A phenylalanine follows two lysines in a loop of the target, a divalent cation tolerance protein from Parvularculaceae. Beside it lies a helix bearing serines, an aspartate and an arginine. The binder is a nanobody, numbered sequentially rather than by an antibody scheme. Every structure and binding outcome here is computed, not measured.

Target: MTSIIFLYATAPDFETARKIAAALVEKKFAACVNILGGSTSIYRWRGAVETAEEITFIVKTHEGAASSARDLILRLHPYETPCVAALRVDPGASNAAFLDWIRAESGGAPGP

Starting nanobody: EVQLVESGGGLVQAGGSLRLSCVASGITIKDDPNAWYRQPPGNERDWVATIFEESTHYADSVKGRFTVSRDNAKNTLYLQMNSLEPEDTATYYCWDNDNQIWGQGTLVTVSS

Predicted structure:
């Protein structure tokens, strides 16, 4: 059974996140995208600690579409090294019907 | 009449190789995400490999052994399968994401 993947990602602003989310759902690379409220990022970059305000979004997909989803995010993202990280969803601890819905709505993954 | 037609399946001994073809008719696949899936006997259809904009991605179980490619002039998707194992026995299906269509499948049987 195809594994469910959530992509954890950030964008510099809501409009960027919204544009990326719309493209992902339209291409059927994801079943949905949750755009969360703002986040404060504290990070080290080129030897300095920096702070930025960002928008976190979560892409709900499966392993057959996840790499295509990542590639689309990278293409539309204004940063050269954007945060896009894949998280495997545990099927045994999850609502199976919800995982099946993700498979059905993210093209190329037949349900159980 | 839009269709994908797989061919190249058959019986092969473990350690052998096969090349599968998927010919598209009524659509042009060159800009689409295309994928191979497989359905082992008595099991669900699992993702194998994806090609999108010259990038290729593989399930862990086939990395290093399988290669997906596309010939845009022939409107054809390929799967080169090397070092085949009995666990690779399945019906192999091609998939076109933009048109949301499957092929009819081609059976690959890998004997010990």
């Amino acid at each position: 059974m195809t594994s469910i993947i959530f992509l954890y990602a950030t964008a510099p602003d809501f409009e960027t996140a919204r544009k990326i989310a719309a493209a992902l759902v339209e291409k059927k690379f994801a079943a949905c995208v949750n755009i969360l409220g703002g986040s404060t990022s504290i990070y080290r970059w080129r030897g300095a600690v920096e702070t930025a305000e960002e928008i976190t979004f979560i892409v709900k997909t499966h392993e057959g579409a996840a790499s295509s989803a990542r590639d689309l995010i990278l293409r539309l993202h204004p940063y050269e090294t954007p945060c896009v990280a894949a998280l495997r969803v545990d099927p045994g601890a999850s609502n199976a019907a919800f995982l099946d819905w993700i498979r059905a709505e993210s093209g190329g993954a037949p349900g159980p | 009449e839009v269709q994908l037609v797989e061919s190249g399946g058959g019986l092969v001994q473990a350690g052998g190789s096969l090349r599968l073809s998927c010919v598209a008719s009524g659509i042009t696949i060159k800009d689409d995400p295309n994928a191979w899936y497989r359905q082992p006997p008595g099991n669900e259809r699992d993702w194998v490999a994806t090609i999108f904009e010259e990038s290729t991605h593989y399930a862990d179980s086939v990395k290093g052994r399988f290669t997906v490619s596309r010939d845009n002039a022939k409107n054809t998707l390929y799967l080169q399968m090397n070092s085949l194992e009995p666990e690779d026995t399945a019906t192999y299906y091609c998939w076109d994401n933009d048109n949301q269509i499957w092929g009819q499948g081609t059976l690959v049987t890998v004997s010990s």

All swaps are in the nanobody, and each variant is compared with the parent sequence, the best design up to that point.

## Variant 1, CDR2

The p.Thr50Asn/p.Phe52Tyr variant should bind about as well as the parent sequence. Asn50 keeps threonine's hydrogen bond to the backbone of target Gly64, and Tyr52 rests against target Phe29 and Ser68 as phenylalanine does. The added hydroxyl finds no partner, and neither swap is kept.

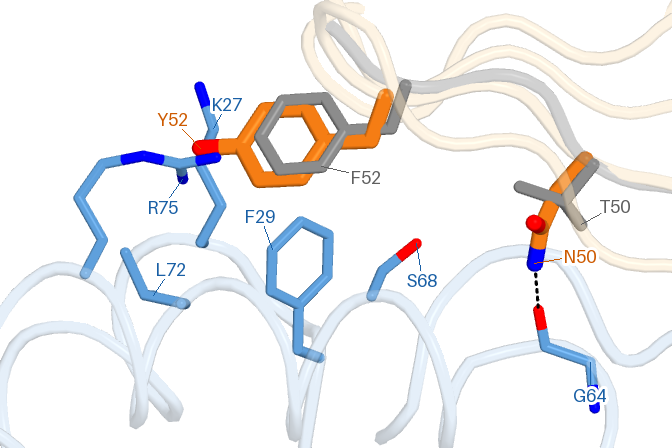
The p.Thr50Asn/p.Phe52Tyr swaps near target Phe29, Gly64 and Ser68, with old side chains gray, new ones orange and target residues blue. These views use one predicted model apiece and draw its polar contacts as dashes; the text follows the consensus of the predictions, so the two can differ.

## Variant 2, CDR3

With p.Asp98Gly, affinity will probably fall sharply. Asp98 forms a salt bridge with target Lys27, whereas the glycine variant has no reliable docking. The lost charge or a floppier loop could be responsible.

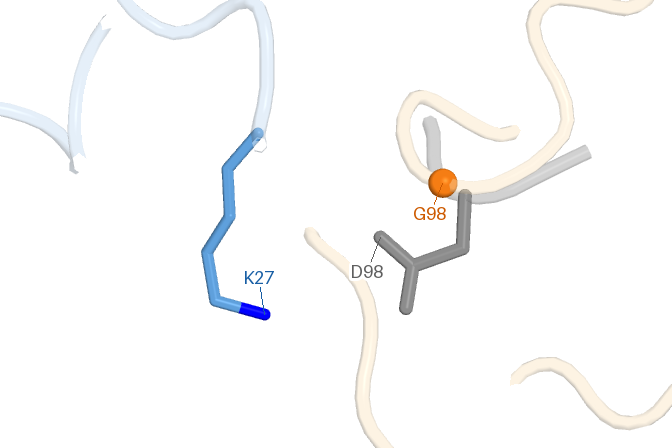
The p.Asp98Gly swap beside target Lys27.

## Variant 3, CDR3

When p.Asn97Pro/p.Gln100Asp is introduced, the predicted complex is much weaker. In the parent, Asn97 hydrogen-bonds to the backbone of target Lys27 and Gln100 lies against target Lys28. The variant cannot be placed with confidence. Proline cannot donate a hydrogen bond, but either swap could be at fault.

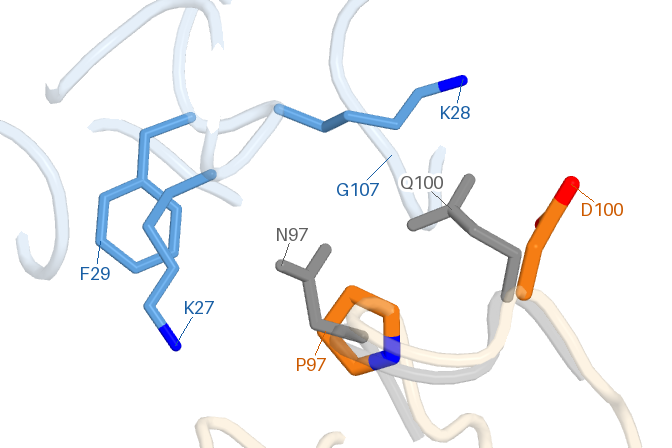
The p.Asn97Pro/p.Gln100Asp variant laid onto the parent's pose, near target Lys27 and Lys28.

## Variant 4, CDR3

The p.Asn97Arg variant should bind far less tightly, and no dependable pose emerges. A long, positive side chain may suit the space beside the two target lysines less well than asparagine's compact amide.

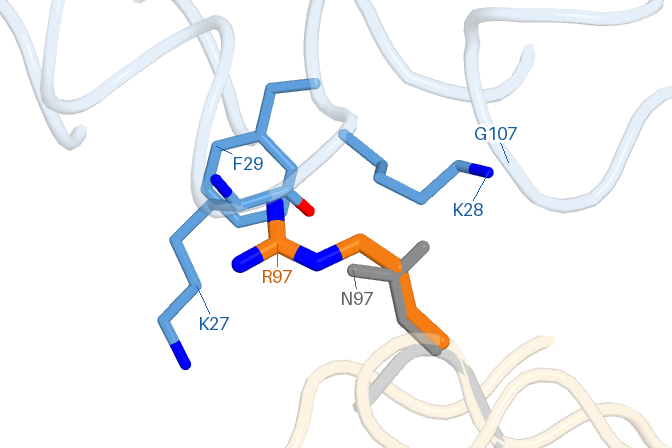
The p.Asn97Arg variant laid onto the parent's pose, near target Lys27, Lys28 and Phe29.

## Variant 5, CDR2 and CDR3

With p.His57Tyr/p.Asn97Val, affinity will probably decrease. Tyr57 covers more of the target helix and keeps histidine's hydrogen bond to Asp71, but loses the one to Ser67. Val97 trades a backbone hydrogen bond for contact with target Lys28. Binder Tyr37 also loses its bond to target Gly108, while Trp95 gains one to target Gly107. The net loss of polar contacts may explain the result.

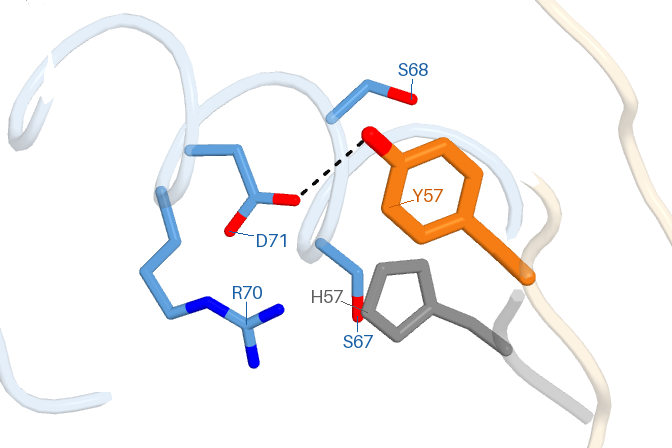
The p.His57Tyr swap beside target Ser67, Ser68 and Asp71.

## Variant 6, CDR2

When p.Thr50Gln/p.Glu53Gln is introduced, the modelled complex is far weaker, with no trustworthy placement. Neutral Gln53 cannot reproduce glutamate's salt bridge with target Arg75, and Gln50 may be too long for threonine's bond to target Gly64. Their effects cannot be separated.

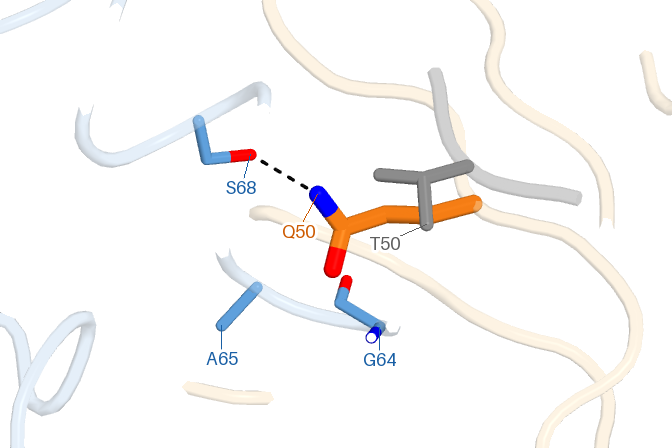
The p.Thr50Gln swap near target Gly64, Ala65 and Ser68.

## Variant 7, CDR2 and CDR3

The p.Phe52Met/p.Asn97Asp variant should bind much less tightly, and its docking is uncertain. It gives up both the ring against target Phe29 and the amide that donates a hydrogen bond to target Lys27. Either loss could matter.

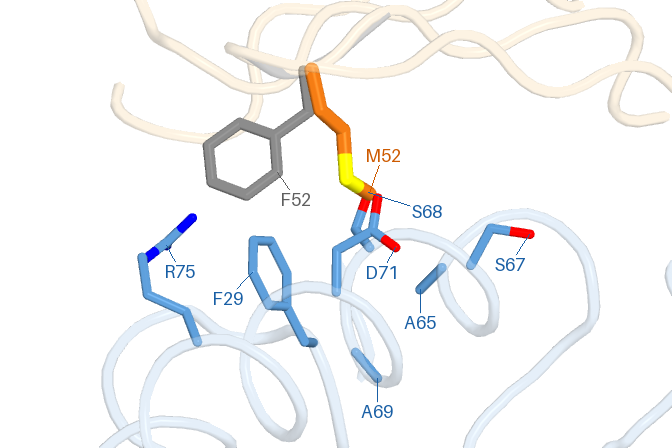
The variant carrying p.Phe52Met laid onto the parent's pose, near target Phe29, Ser68 and Asp71.

## Variant 8, CDR1

With p.Pro33Leu, affinity will probably rise substantially. Proline touches only target Phe29, while leucine also reaches Ala65, plausibly filling a nonpolar gap. Binder Asp31 gains a backbone hydrogen bond to target Lys27, and Phe52 now meets that lysine too. Binder Asn97 shifts its bond to target Lys28, and Tyr37 loses its bond to target Gly108. This becomes the parent sequence.

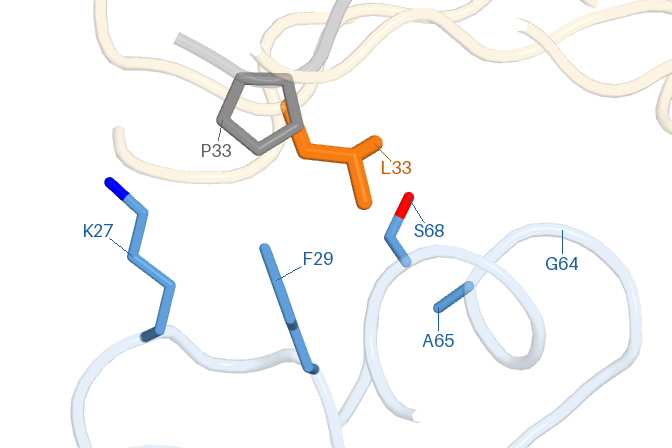
The p.Pro33Leu swap beside target Phe29 and Ala65.

## Variant 9, CDR3

When p.Gln100Asp is introduced alone, the predicted complex is far weaker and has no settled pose. Gln100 lies against target Lys28, so an acid might seem suitable. Aspartate may be too short, but the contacts do not establish why it fares poorly.

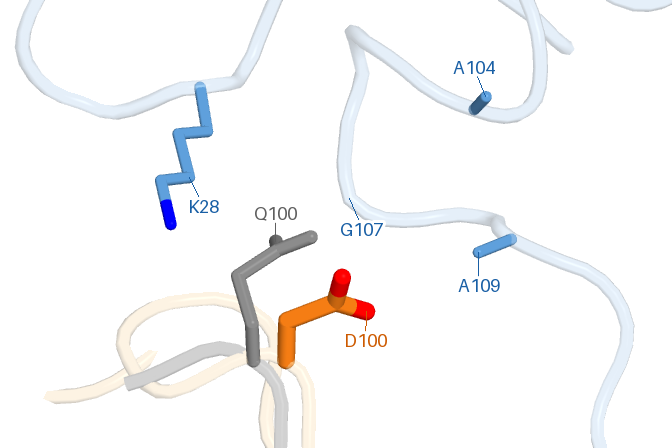
The p.Gln100Asp swap near target Lys28, Ala104 and Gly107.

## Variant 10, CDR2 and CDR3

The p.His57Asp/p.Asp98Glu variant should bind more tightly. His57 merely touches target Ser67 in this parent, whereas Asp57 also hydrogen-bonds to it. Glu98 makes no lasting contact, but binder Asp32 takes over the salt bridge with target Lys27 as Asp31 lets go. Binder Ser55 and Phe52 both gain contact with target Asp71, the serine through a hydrogen bond. The gain belongs to the pair, and both swaps are carried forward.

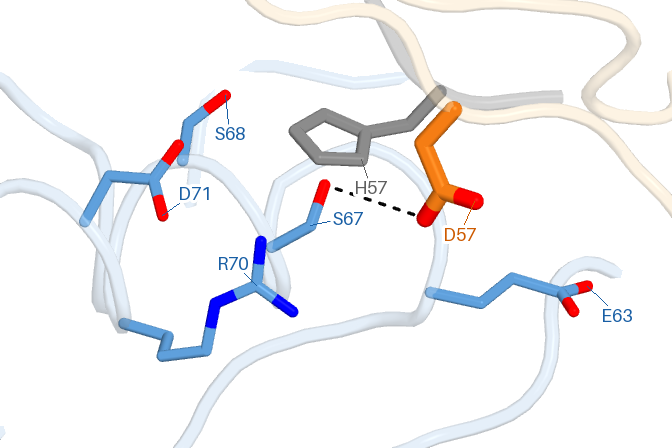
The p.His57Asp swap near target Ser67, Arg70 and Asp71.

## Variant 11, CDR2 and CDR3

With p.Glu53Tyr/p.Asn97Asp, affinity will probably drop steeply. Tyr53 replaces the salt bridge to target Arg75 with a hydrogen bond and packing. Asp97 pairs with the charge of target Lys27, where asparagine binds its backbone in this parent. The nanobody docks differently, which suggests that these contacts come at the expense of the earlier fit.

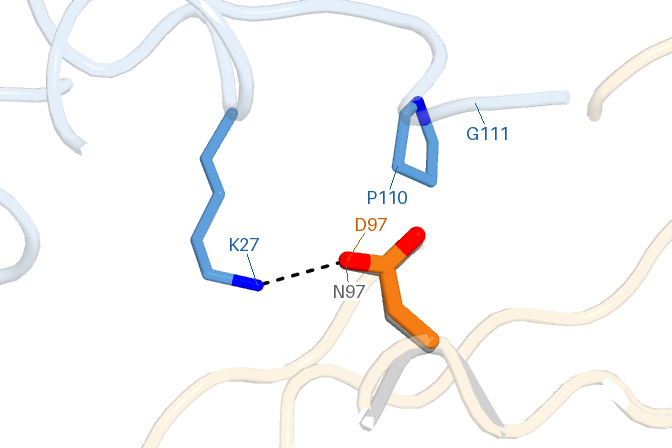
The p.Asn97Asp swap near target Lys27 and Pro110, with the old binder laid onto the new pose.

## Variant 12, CDR2

When p.Ser55Gly/p.Asp57Thr is introduced, the modelled complex is much weaker, without a credible docking. Glycine lacks the hydroxyl that binds target Asp71, and threonine may not match aspartate's bond to target Ser67. Two holds on the helix are disturbed at once.

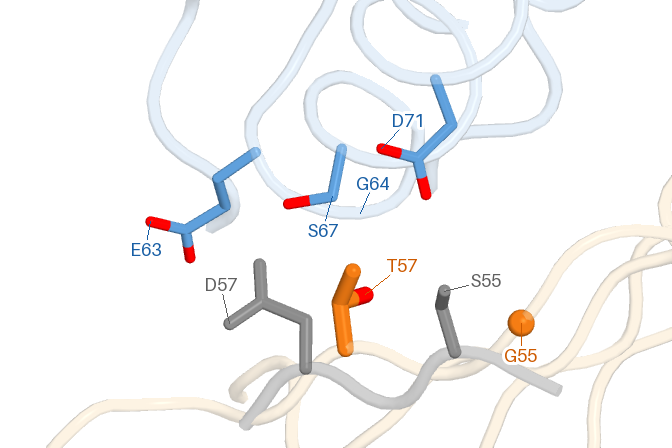
The p.Ser55Gly/p.Asp57Thr swaps beside target Ser67 and Asp71.

## Variant 13, CDR3

The p.Gln100Asp variant, now made in the updated parent, should again bind far less tightly. Glutamine's contact with target Lys28 gives way to an unresolved pose, so the penalty holds across backgrounds.

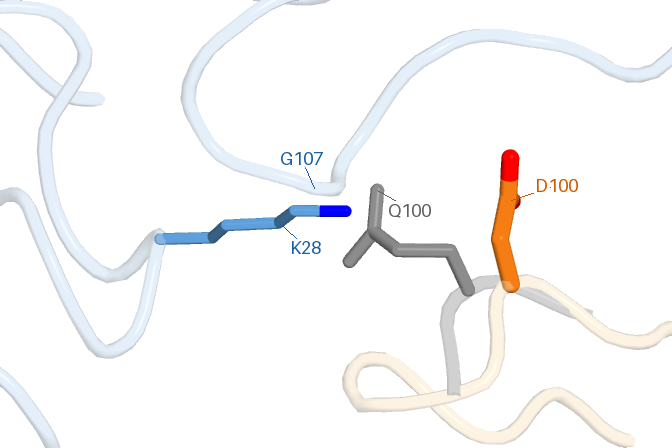
The p.Gln100Asp swap near target Lys28 and Gly107.

## Variant 14, CDR1

With p.Asp32Glu, affinity will probably stay about level. Both acids form a salt bridge with target Lys27, whose flexible side chain presumably accommodates either length. Asp32 stays.

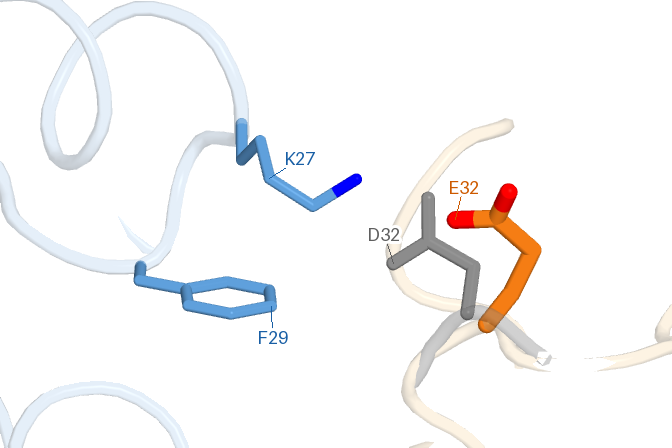
The p.Asp32Glu swap near target Lys27 and Phe29.

## Variant 15, CDR1

When p.Leu33His is introduced, the predicted complex is little different. Histidine covers target Phe29, Ala65 and Ser68 as leucine does here, and adds a hydrogen bond to Ser68. That bond may only repay the cost of burying a polar ring. Leu33 stays.

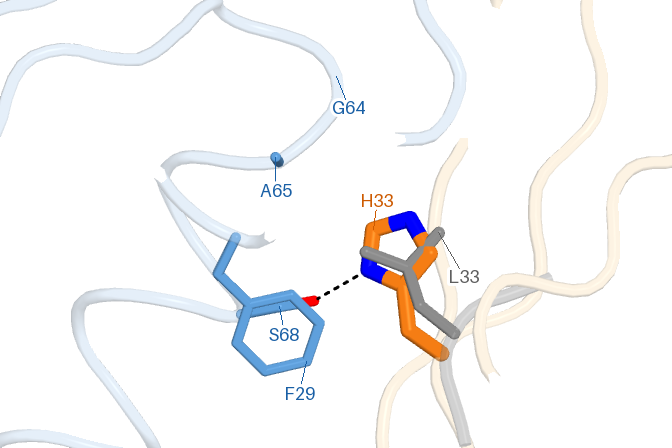
The p.Leu33His swap beside target Phe29, Ala65 and Ser68.

## Variant 16, CDR1 and CDR2

The p.Leu33Gln/p.Phe52Leu variant should bind far less tightly. Gln33 hydrogen-bonds to target Ser68 but leaves Ala65, and Leu52 falls short of target Asp71. Binder Asp32 also loses its salt bridge. Thinner packing around target Phe29 is a plausible cause.

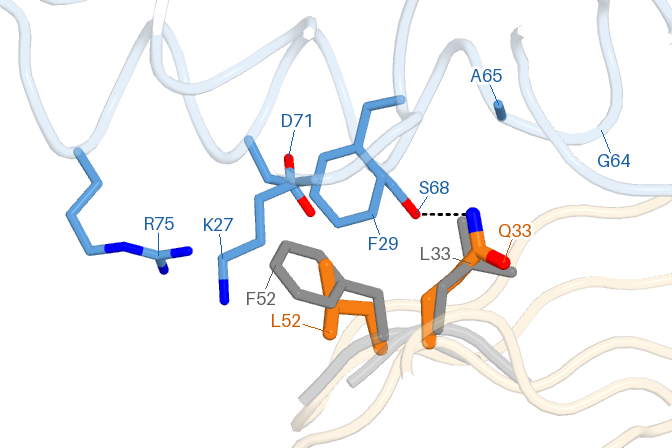
The p.Leu33Gln/p.Phe52Leu swaps near target Phe29, Ala65, Ser68 and Asp71.

## Variant 17, CDR2

With p.Phe52Trp/p.Ser55Thr, affinity will probably increase. Tryptophan keeps phenylalanine's contacts with target Phe29, Ser68 and Asp71 and extends to Lys27, Leu72 and Arg75. Thr55 preserves the hydrogen bond to target Asp71 and adds packing there and at Ser67. Binder Asp32 and Asn97 release target Lys27, while the backbones of binder Asp31 and Glu98 bind target Lys27 and Lys28, respectively. Broader coverage likely outweighs the losses, though neither swap is tested alone. Both are kept.

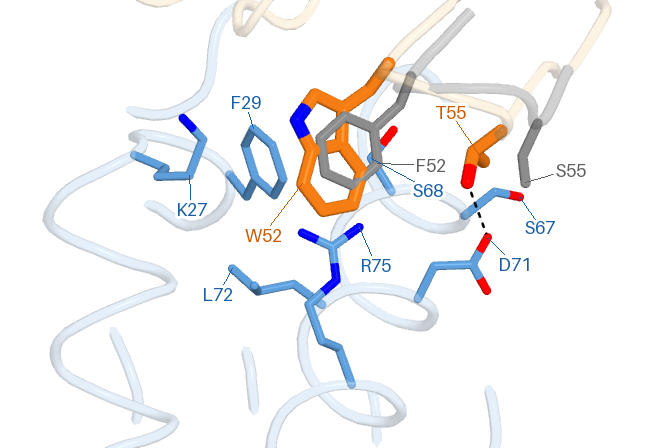
The p.Phe52Trp/p.Ser55Thr swaps near target Phe29, Ser67, Asp71, Leu72 and Arg75.

## Variant 18, CDR1 and CDR3

When p.Leu33Phe/p.Gln100Arg is introduced, the modelled complex is much weaker. Phe33 adds contacts with target Gly64 and Ser68, and Arg100 stays against target Lys28 while hydrogen-bonding to the backbone of Ala104. Binder Asn97 regains its bond to target Lys27 as Asp31 loses its own. These contacts do not explain the drop, though crowding or repulsion from Lys28 could contribute.

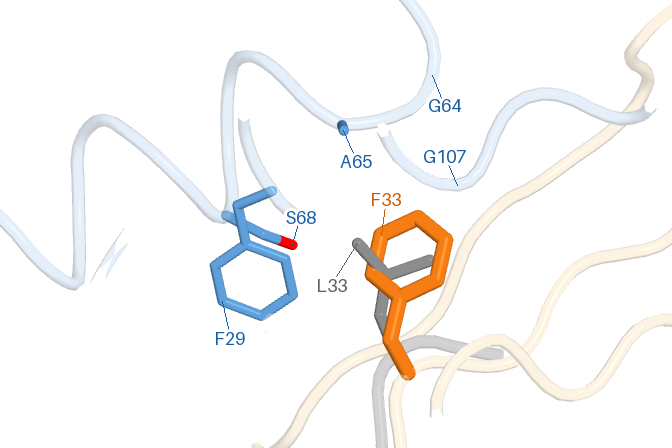
The p.Leu33Phe swap beside target Phe29, Gly64, Ala65 and Ser68.

## What the target wants

The best design is variant 17, carrying p.Pro33Leu/p.Phe52Trp/p.Ser55Thr/p.Asp57Asp-free numbering aside, five swaps in all: p.Pro33Leu/p.Phe52Trp/p.Ser55Thr/p.His57Asp/p.Asp98Glu. It is predicted to bind far more tightly than the starting nanobody, with a confidently modelled interface.

Final nanobody: EVQLVESGGGLVQAGGSLRLSCVASGITIKDDLNAWYRQPPGNERDWVATIWEETTDYADSVKGRFTVSRDNAKNTLYLQMNSLEPEDTATYYCWDNENQIWGQGTLVTVSS

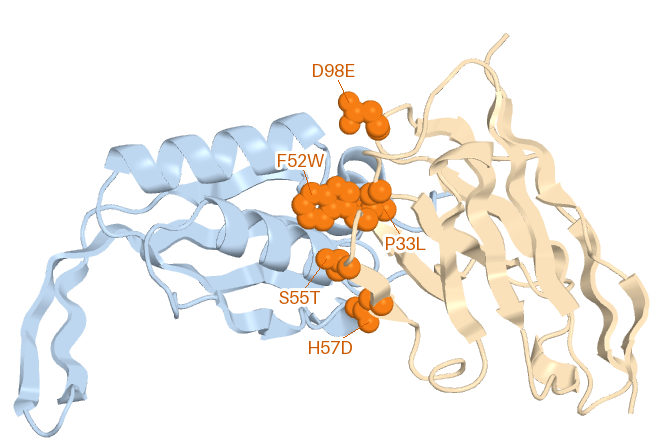
The whole final complex, with the target pale blue, the binder pale orange and side chains that differ from the start as orange spheres.

The predictions favor close packing around target Phe29, with leucine or histidine at binder position 33 and an aromatic ring at 52, tryptophan in the best design. Along the target helix, they favor a small hydroxyl side chain at binder 55 for Asp71, aspartate at 57 for Ser67 and glutamate at 53 for Arg75, although these were changed only in pairs. Binder Thr50 holds the backbone of target Gly64, and framework residues Tyr37, Trp47 and Trp102 rest against the target's loops.

Beside the target lysines, the predictions favor the neutral amides Asn97 and Gln100 and an acid at binder 98. They argue against arginine at 97, glycine at 98 and aspartate at 100, each costly alone. Pairs that remove the ring at 52 or the charge at 53 also fare poorly, and extra contacts do not by themselves ensure tighter predicted binding.